Designing a minibinder against an RluA family pseudouridine synthase

The target is an RluA family pseudouridine synthase from Caulobacteraceae, possibly one domain of it. The site spans several β-strands and nearby loops. The 63-residue binder meets it with two helices and a pair of strands, one running alongside a target strand.

Target: MTDRSPVSLSPGDIAAVRSWVIHEDAHLIAFDKPSGLSSQGGRIQAHTLDDLLWAFARSNGKRPDLVHRLDRDTSGVILAGKTKPATAFLGKALQAKRFRKTYLALVESPPDPRGGEIDPHLLRQEVGRESHMRVVEEGTPGAQPSRTRYRTLSANDHGSLIELEPLTGRMHQLRVHMAHIGRPLVGDVRYGGALTFSGGGGPRLVLHTAQMNFPPPTGGDPTGE

Starting binder: MSKKEEIIRFLKRVMKIIEDIKKVAKITEYKDENGEPVLQLNVQVSGSRLIKILLKLIKKLLR

Structure prediction before any mutation:
Amino acid sequence: MTDRSPVSLSPGDIAAVRSWVIHEDAHLIAFDKPSGLSSQGGRIQAHTLDDLLWAFARSNGKRPDLVHRLDRDTSGVILAGKTKPATAFLGKALQAKRFRKTYLALVESPPDPRGGEIDPHLLRQEVGRESHMRVVEEGTPGAQPSRTRYRTLSANDHGSLIELEPLTGRMHQLRVHMAHIGRPLVGDVRYGGALTFSGGGGPRLVLHTAQMNFPPPTGGDPTGE
Amino acid sequence: MSKKEEIIRFLKRVMKIIEDIKKVAKITEYKDENGEPVLQLNVQVSGSRLIKILLKLIKKLLR
Repeated sequence: MTDRSPVSLSPGDIAAVRSWVIHEDAHLIAFDKPSGLSSQGGRIQAHTLDDLLWAFARSNGKRPDLVHRLDRDTSGVILAGKTKPATAFLGKALQAKRFRKTYLALVESPPDPRGGEIDPHLLRQEVGRESHMRVVEEGTPGAQPSRTRYRTLSANDHGSLIELEPLTGRMHQLRVHMAHIGRPLVGDVRYGGALTFSGGGGPRLVLHTAQMNFPPPTGGDPTGE
Repeated sequence: MSKKEEIIRFLKRVMKIIEDIKKVAKITEYKDENGEPVLQLNVQVSGSRLIKILLKLIKKLLR
């Protein structure tokens, strides 16, 4: 149980976060997180998704808790538990790798082969005040194994729509894996996928959690019959 | 055709694929190979937001 202070939300904030709900039951809420919204722990004045969960606070002052996180610029499915048992159950299932996440991403050049697995070891590297993930040899101190399955849904000479399934959950894994095979994600400035338009600017990272498979929480039968 | 036009055609094809994904139910419950229950969530609304991102890309490429 957290002792977090309530966050003051405008009517616009409340309407927005409620519009993102894709499923709600007695145990959980699932959101379609927009791109550009941090999940938790923001260093900026803008509200995070975690802040916006106060829109769902109950009269006893308790609110839903996020089960997992998405990168700021990643969009798509994200879960919050509505009760301590549900959150704990989902957290355990996540740690036991009982979640399957399916992402959609865009790359400029079609991969060759069109499908496969990417499984380098990764190492977190501090570059100034930023953290980067770097592909390293197995045996490098601190190296972590990683694995992503991918397949191409549509491709031509100018782009490709890729389906991605991470089998491990390393920081920036999908981004660094696709860059590693020479197909950085469109809009991924950090890992080589930046597009710069005339006059500056460019698209945000195009990465979206389209599907999530996980065990349902079993805390208490609502009917009790 | 220009590179921009070819990229736009690709992005339009991507939007069609995303729209076809909308045929999948938002939520399904089934049992896995071990008989354990699984929830599957599909994000149809996210497909619309992805389409908006793609439309912004198209607009920028047309300038």

Nothing here is measured: structures and outcomes alike are computer predictions. Each variant makes swaps in the working design, the best binder so far, and is compared with it.

1. Q: Is K3Q+L39I bad news for predicted binding? A: No, it is good news, and this becomes the working design. In the first helix, Q3 rests against target H158, which lysine only grazes. On the pairing strand, I39 keeps leucine's backbone hydrogen bond to target F214 and its packing against F214 and P216. Either swap could be responsible.

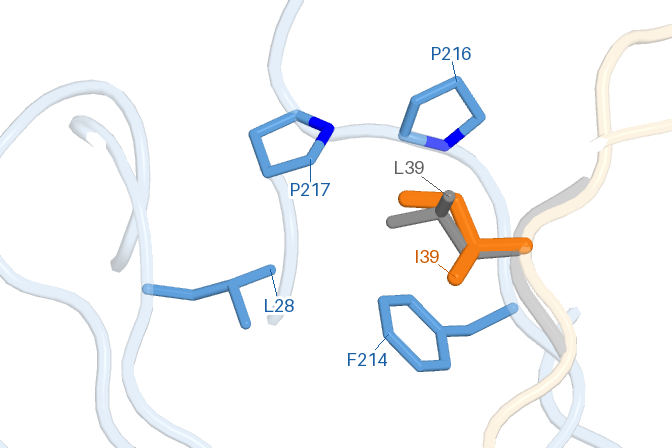
L39I near target F214 and P216, with the old side chain gray, the new one orange and target residues blue. These views use one predicted model apiece and draw its polar contacts as dashes; the text counts only contacts that most of the models share.

2. Q: Does L11Y+I53L+K60F strengthen predicted binding? A: No, it gets far weaker, and the swaps are dropped. The original helix residues only brush the target, L11 near its L106 and F197. Larger rings may crowd the fit, but the variant's placement is too uncertain to tell.

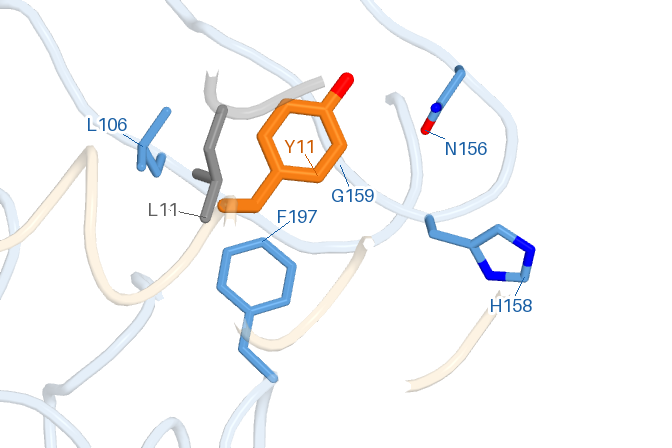
L11Y laid onto the earlier design's pose, near target L106 and F197.

3. Q: With V14A+I27Y+R49N, does the modelled binder hold on any differently? A: Yes, it holds on better, and all three swaps stay. In the second helix, N49 trades arginine's salt bridge with target D32 for hydrogen bonds to that residue's side chain and backbone, which may suit a short amide. A14 keeps target L161 but loses L106, while Y27, like isoleucine, lies against target H23.

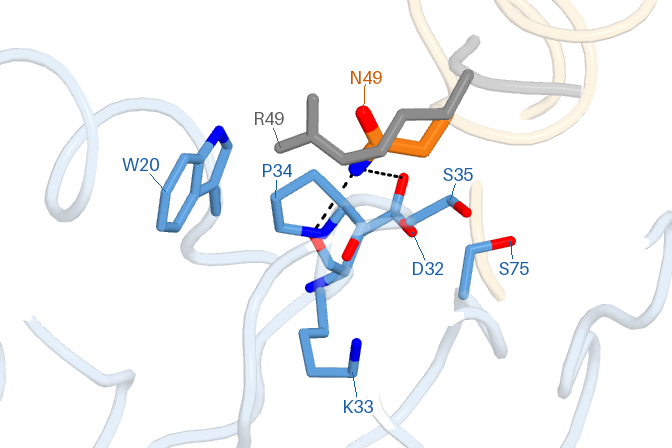
R49N beside target D32 and P34.

4. Q: Does F10L+V43T gain or lose predicted affinity? A: It loses affinity and is set aside. In the first helix, F10 covers target L106, G159, S160, L161 and F197, whereas leucine reaches only G159, probably leaving a hydrophobic patch underfilled. In the binder's loop, T43 adds a hydrogen bond to the backbone of target A210 but loses packing against H208.

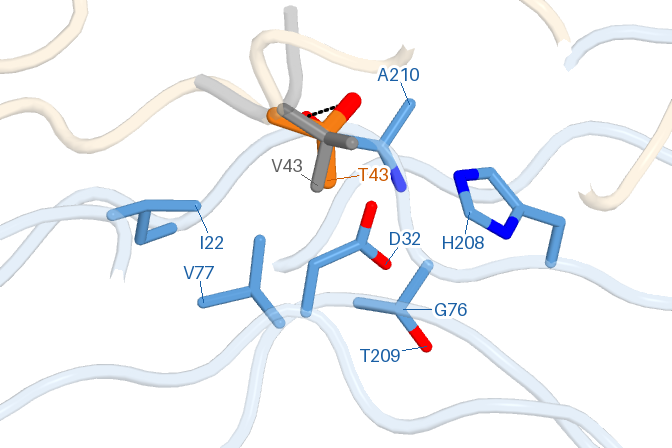
V43T among target D32, H208 and A210.

5. Q: Is F10R+R13K+S48K predicted to hold on as well as before? A: No, far less well, so it is discarded. The binder shifts, and R10 leaves phenylalanine's patch for target H158. A charged side chain plausibly suits that greasy surface poorly. K13 gains contact with target N156 and H158, while K48 finds no lasting partner.

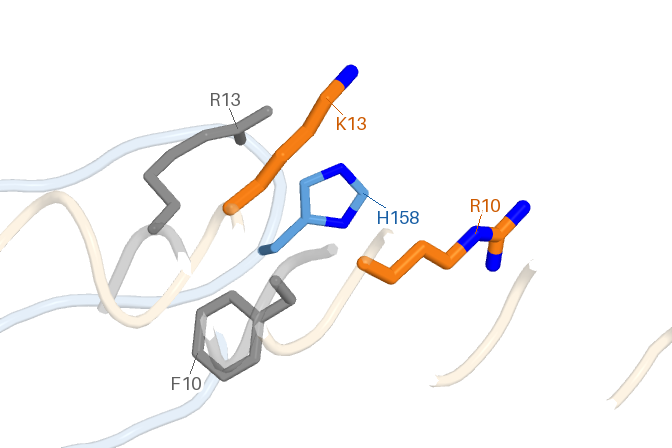
F10R+R13K near target H158, with the old binder laid onto the new pose.

6. Q: Is E6W+I18A+L41M bad news for predicted binding? A: Yes, very bad, and the working design stands. W6 gives up target N156 and H158 for L195, and A18 loses isoleucine's contact with target L104 and L161. M41 keeps its strand pairing and touches more of the target, so the first-helix swaps are likelier culprits.

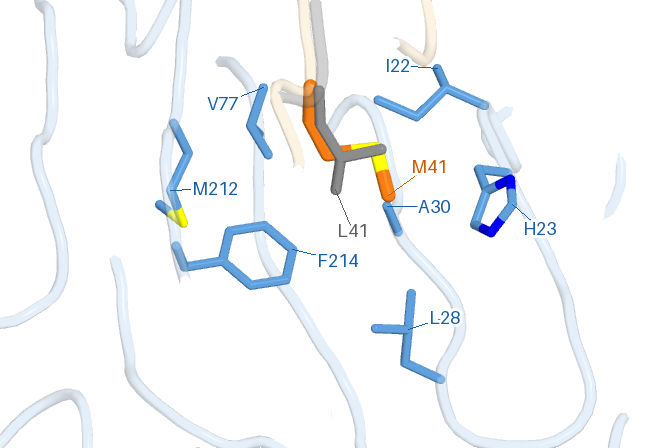
L41M among target I22, H23, A30, V77 and F214.

7. Q: Does P37M+L50S strengthen predicted binding? A: No, it weakens sharply, and neither swap stays. M37 meets target P216 just as proline does. In the second helix, S50 abandons leucine's packing against target L104 and H208 for V206 and a hydrogen bond to the L205 backbone. The binder shifts, perhaps for want of a hydrophobic support.

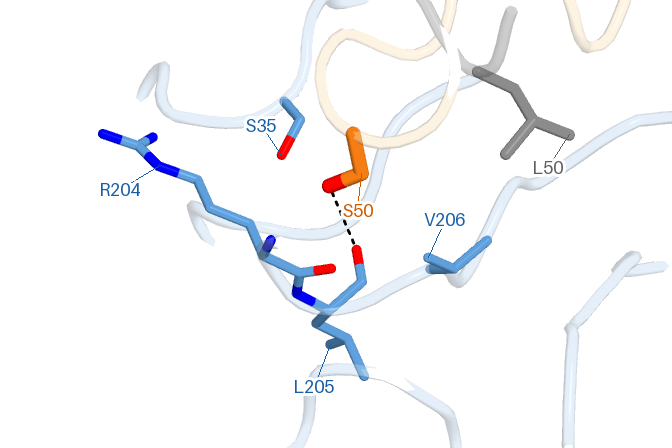
L50S near target L205 and V206, with the old binder laid onto the new pose.

8. Q: With V43T+K56E, does the modelled binder hold on any differently? A: Yes, it holds on better, and both swaps carry forward. Threonine has valine's shape plus a hydroxyl, and T43 keeps the backbone pairing with target A210 while adding hydrogen bonds to target H208 and the A210 backbone. Position 56 has no stable contact either way. This suggests that F10L caused the loss in variant 4.

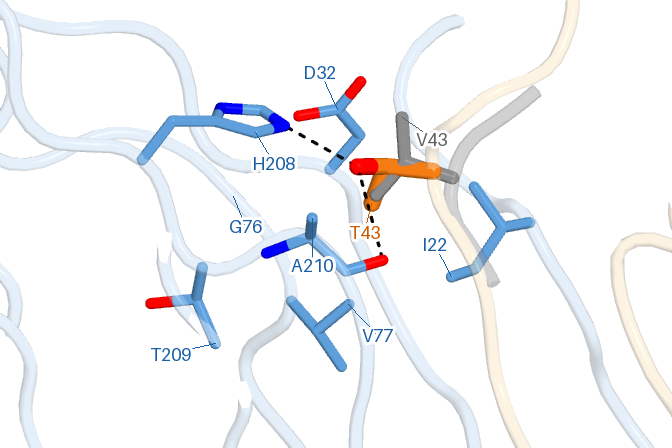
V43T beside target D32, V77, H208 and A210.

9. Q: Does E6A+R9Q+L50N gain or lose predicted affinity? A: It loses heavily and is dropped. N50 hydrogen bonds to target H208 but lets go of L104, again suggesting that polarity cannot replace leucine's packing. A6 loses target H158, position 9 stays out of contact, and the first helix comes off target F197.

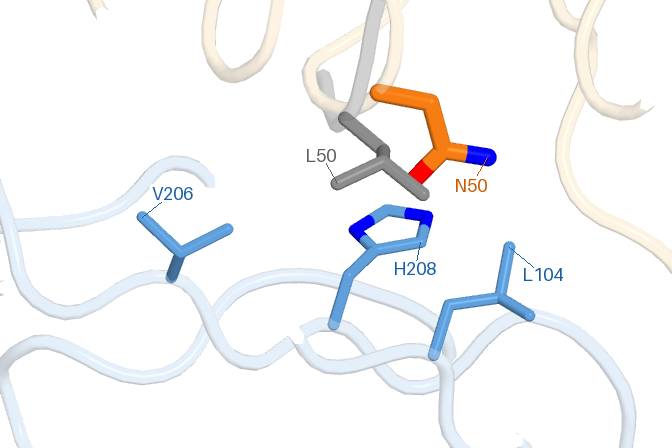
L50N near target L104 and H208.

10. Q: Is I18N+K22Q predicted to hold on as well as before? A: No, far less well, and it is set aside. Like alanine earlier, N18 loses target L104 and L161, which seem to need a sizeable nonpolar partner. Neither residue at binder position 22 makes steady contact here. The binder shifts, and its first helix leaves target F197.

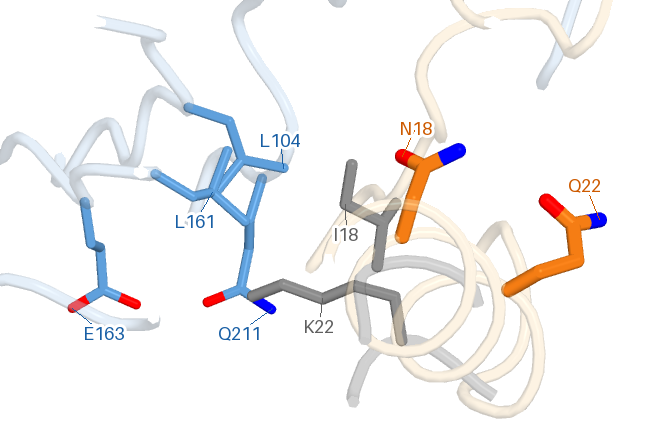
I18N+K22Q near target L104, L161 and Q211.

11. Q: Is Q40L+N42T+N49Y bad news for predicted binding? A: Yes, very bad, so nothing carries forward. On the pairing strand, L40 loses glutamine's hydrogen bond to target N213, while T42 settles against target Q211. Y49 gives up asparagine's hydrogen bonds around target D32 and rests on S35. Losing these polar links probably outweighs the new packing.

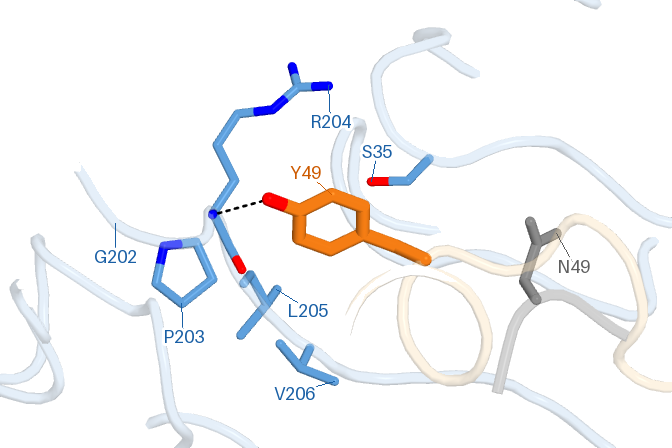
N49Y near target S35, with the old binder laid onto the new pose.

12. Q: Does I7Y+Q40H strengthen predicted binding? A: No, it stays about the same, as does the working design. H40 preserves the hydrogen bond to target N213. Y7 extends beyond target F197 to H158, G159 and L195, but binder F10 and L11 lose F197, so the changes may cancel.

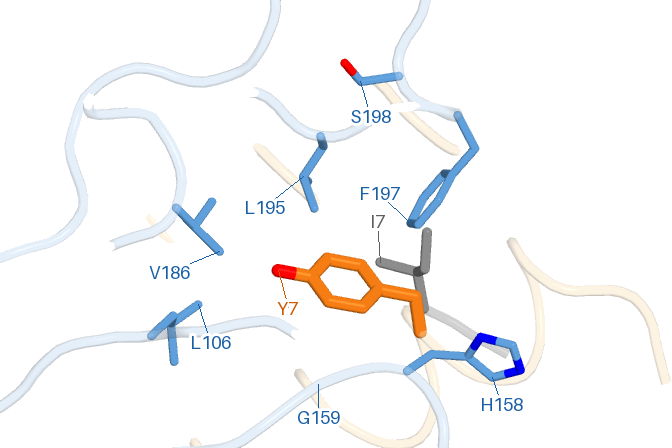
I7Y among target H158, G159, L195 and F197.

13. Q: With E6S+R9E+L54I, does the modelled binder hold on any differently? A: Yes, it holds on better, and this becomes the working design. S6 keeps glutamate's contacts and adds hydrogen bonds to target N156 and H158, so a small hydroxyl seems to suit this loop. E9, like arginine, has no steady partner, and I54 loosens leucine's contact with target L106. No swap is tested alone.

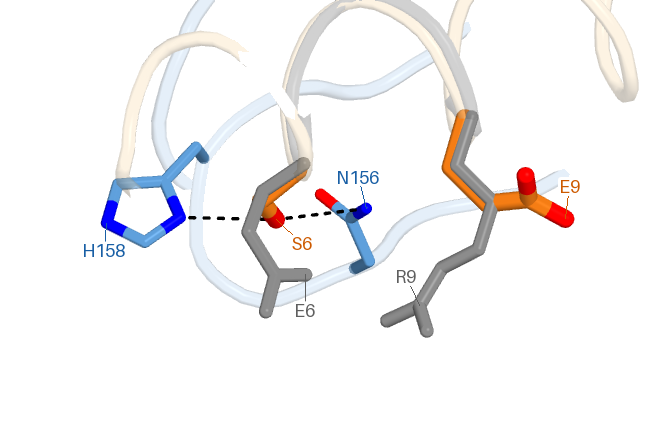
E6S+R9E near target N156 and H158.

14. Q: Does L41I+L50I gain or lose predicted affinity? A: Neither; it is roughly conserved, and the swaps are not adopted. I41 keeps leucine's contacts and adds target I22. I50 loses target L104 but keeps H208. Since serine and asparagine also lose L104, staying hydrophobic may matter more than that particular contact.

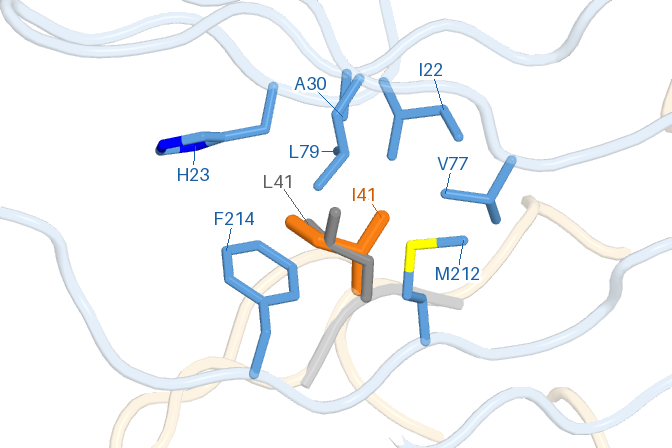
L41I among target I22, H23, V77 and F214.

15. Q: Is I53L+L57A predicted to hold on as well as before? A: No, less well, so it is dropped. L53 moves from target V206 to S35 and R204, while A57 loses leucine's contact with target G201. The second helix probably sits less snugly against this loop.

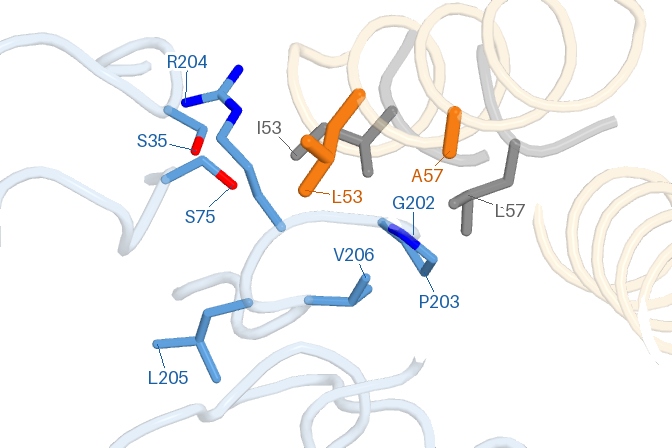
I53L+L57A near target S35, R204 and V206.

16. Q: Is L11Y+L41I+K60F bad news for predicted binding? A: Yes, very bad, and it is discarded. Both rings make more contact than their predecessors, Y11 with target L106 and F60 with target L195 and G201 to P203. Yet binder I7 and F10 lose target F197, and S6 loses a hydrogen bond to target N156. I41 behaves as in variant 14, pointing suspicion at the rings.

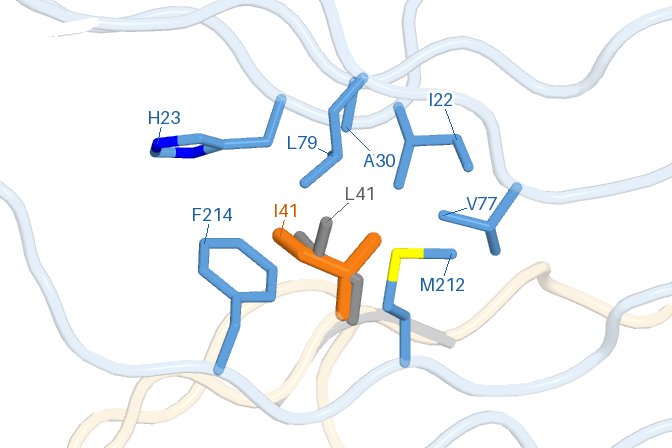
L41I beside target H23, A30, V77 and F214.

17. Q: Does L11Y+Q44Y strengthen predicted binding? A: No, it gets far weaker, and the working design stands. Y11 makes no steady contact, and in the loop Y44 keeps target A210 but loses L104. Binder I7 loses target F197, and F10 loses target L161. Every variant containing L11Y fares badly, suggesting that tyrosine unsettles the first helix, though it always has company.

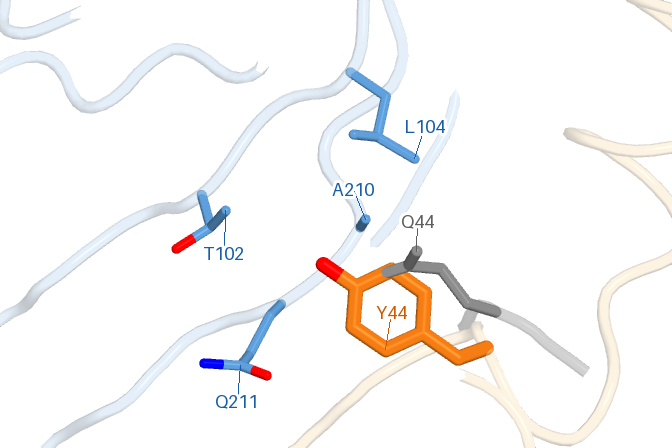
Q44Y near target L104 and A210.

The best design is variant 13, with a confidently modelled interface and far better predicted binding than the start. It carries K3Q+E6S+R9E+V14A+I27Y+L39I+V43T+R49N+L54I+K56E.

Final binder: MSQKESIIEFLKRAMKIIEDIKKVAKYTEYKDENGEPVIQLNTQVSGSNLIKIILELIKKLLR

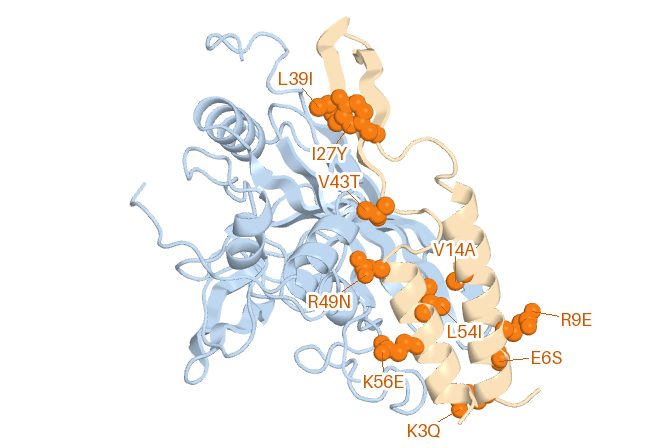
The final complex, with the target pale blue, the binder pale orange and side chains that differ from the start as orange spheres.

What does this target want from a binder? Bearing in mind that swaps come in groups, the predictions favor a strand whose positions 39, 41 and 43 pair with the backbone of target F214, M212 and A210, with leucine or isoleucine at 39 and 41. They favor hydrophobic packing from binder F10 over target L106, L161 and F197, from I18 over target L104 and L161, and from leucine or isoleucine at 50 against target H208, supported by I53 and L57.

Polar partners meet compact hydrogen-bonding side chains: binder S6 for target N156 and H158, T43 for H208 and A210, N49 for D32, and glutamine or histidine at 40 for N213. The predictions argue against shrinking binder positions 10, 18 and 50 or making them polar, and against bulky rings at 6, 11 and 49, and perhaps 44 and 60. New contacts appear to be worth little when they cost these anchors.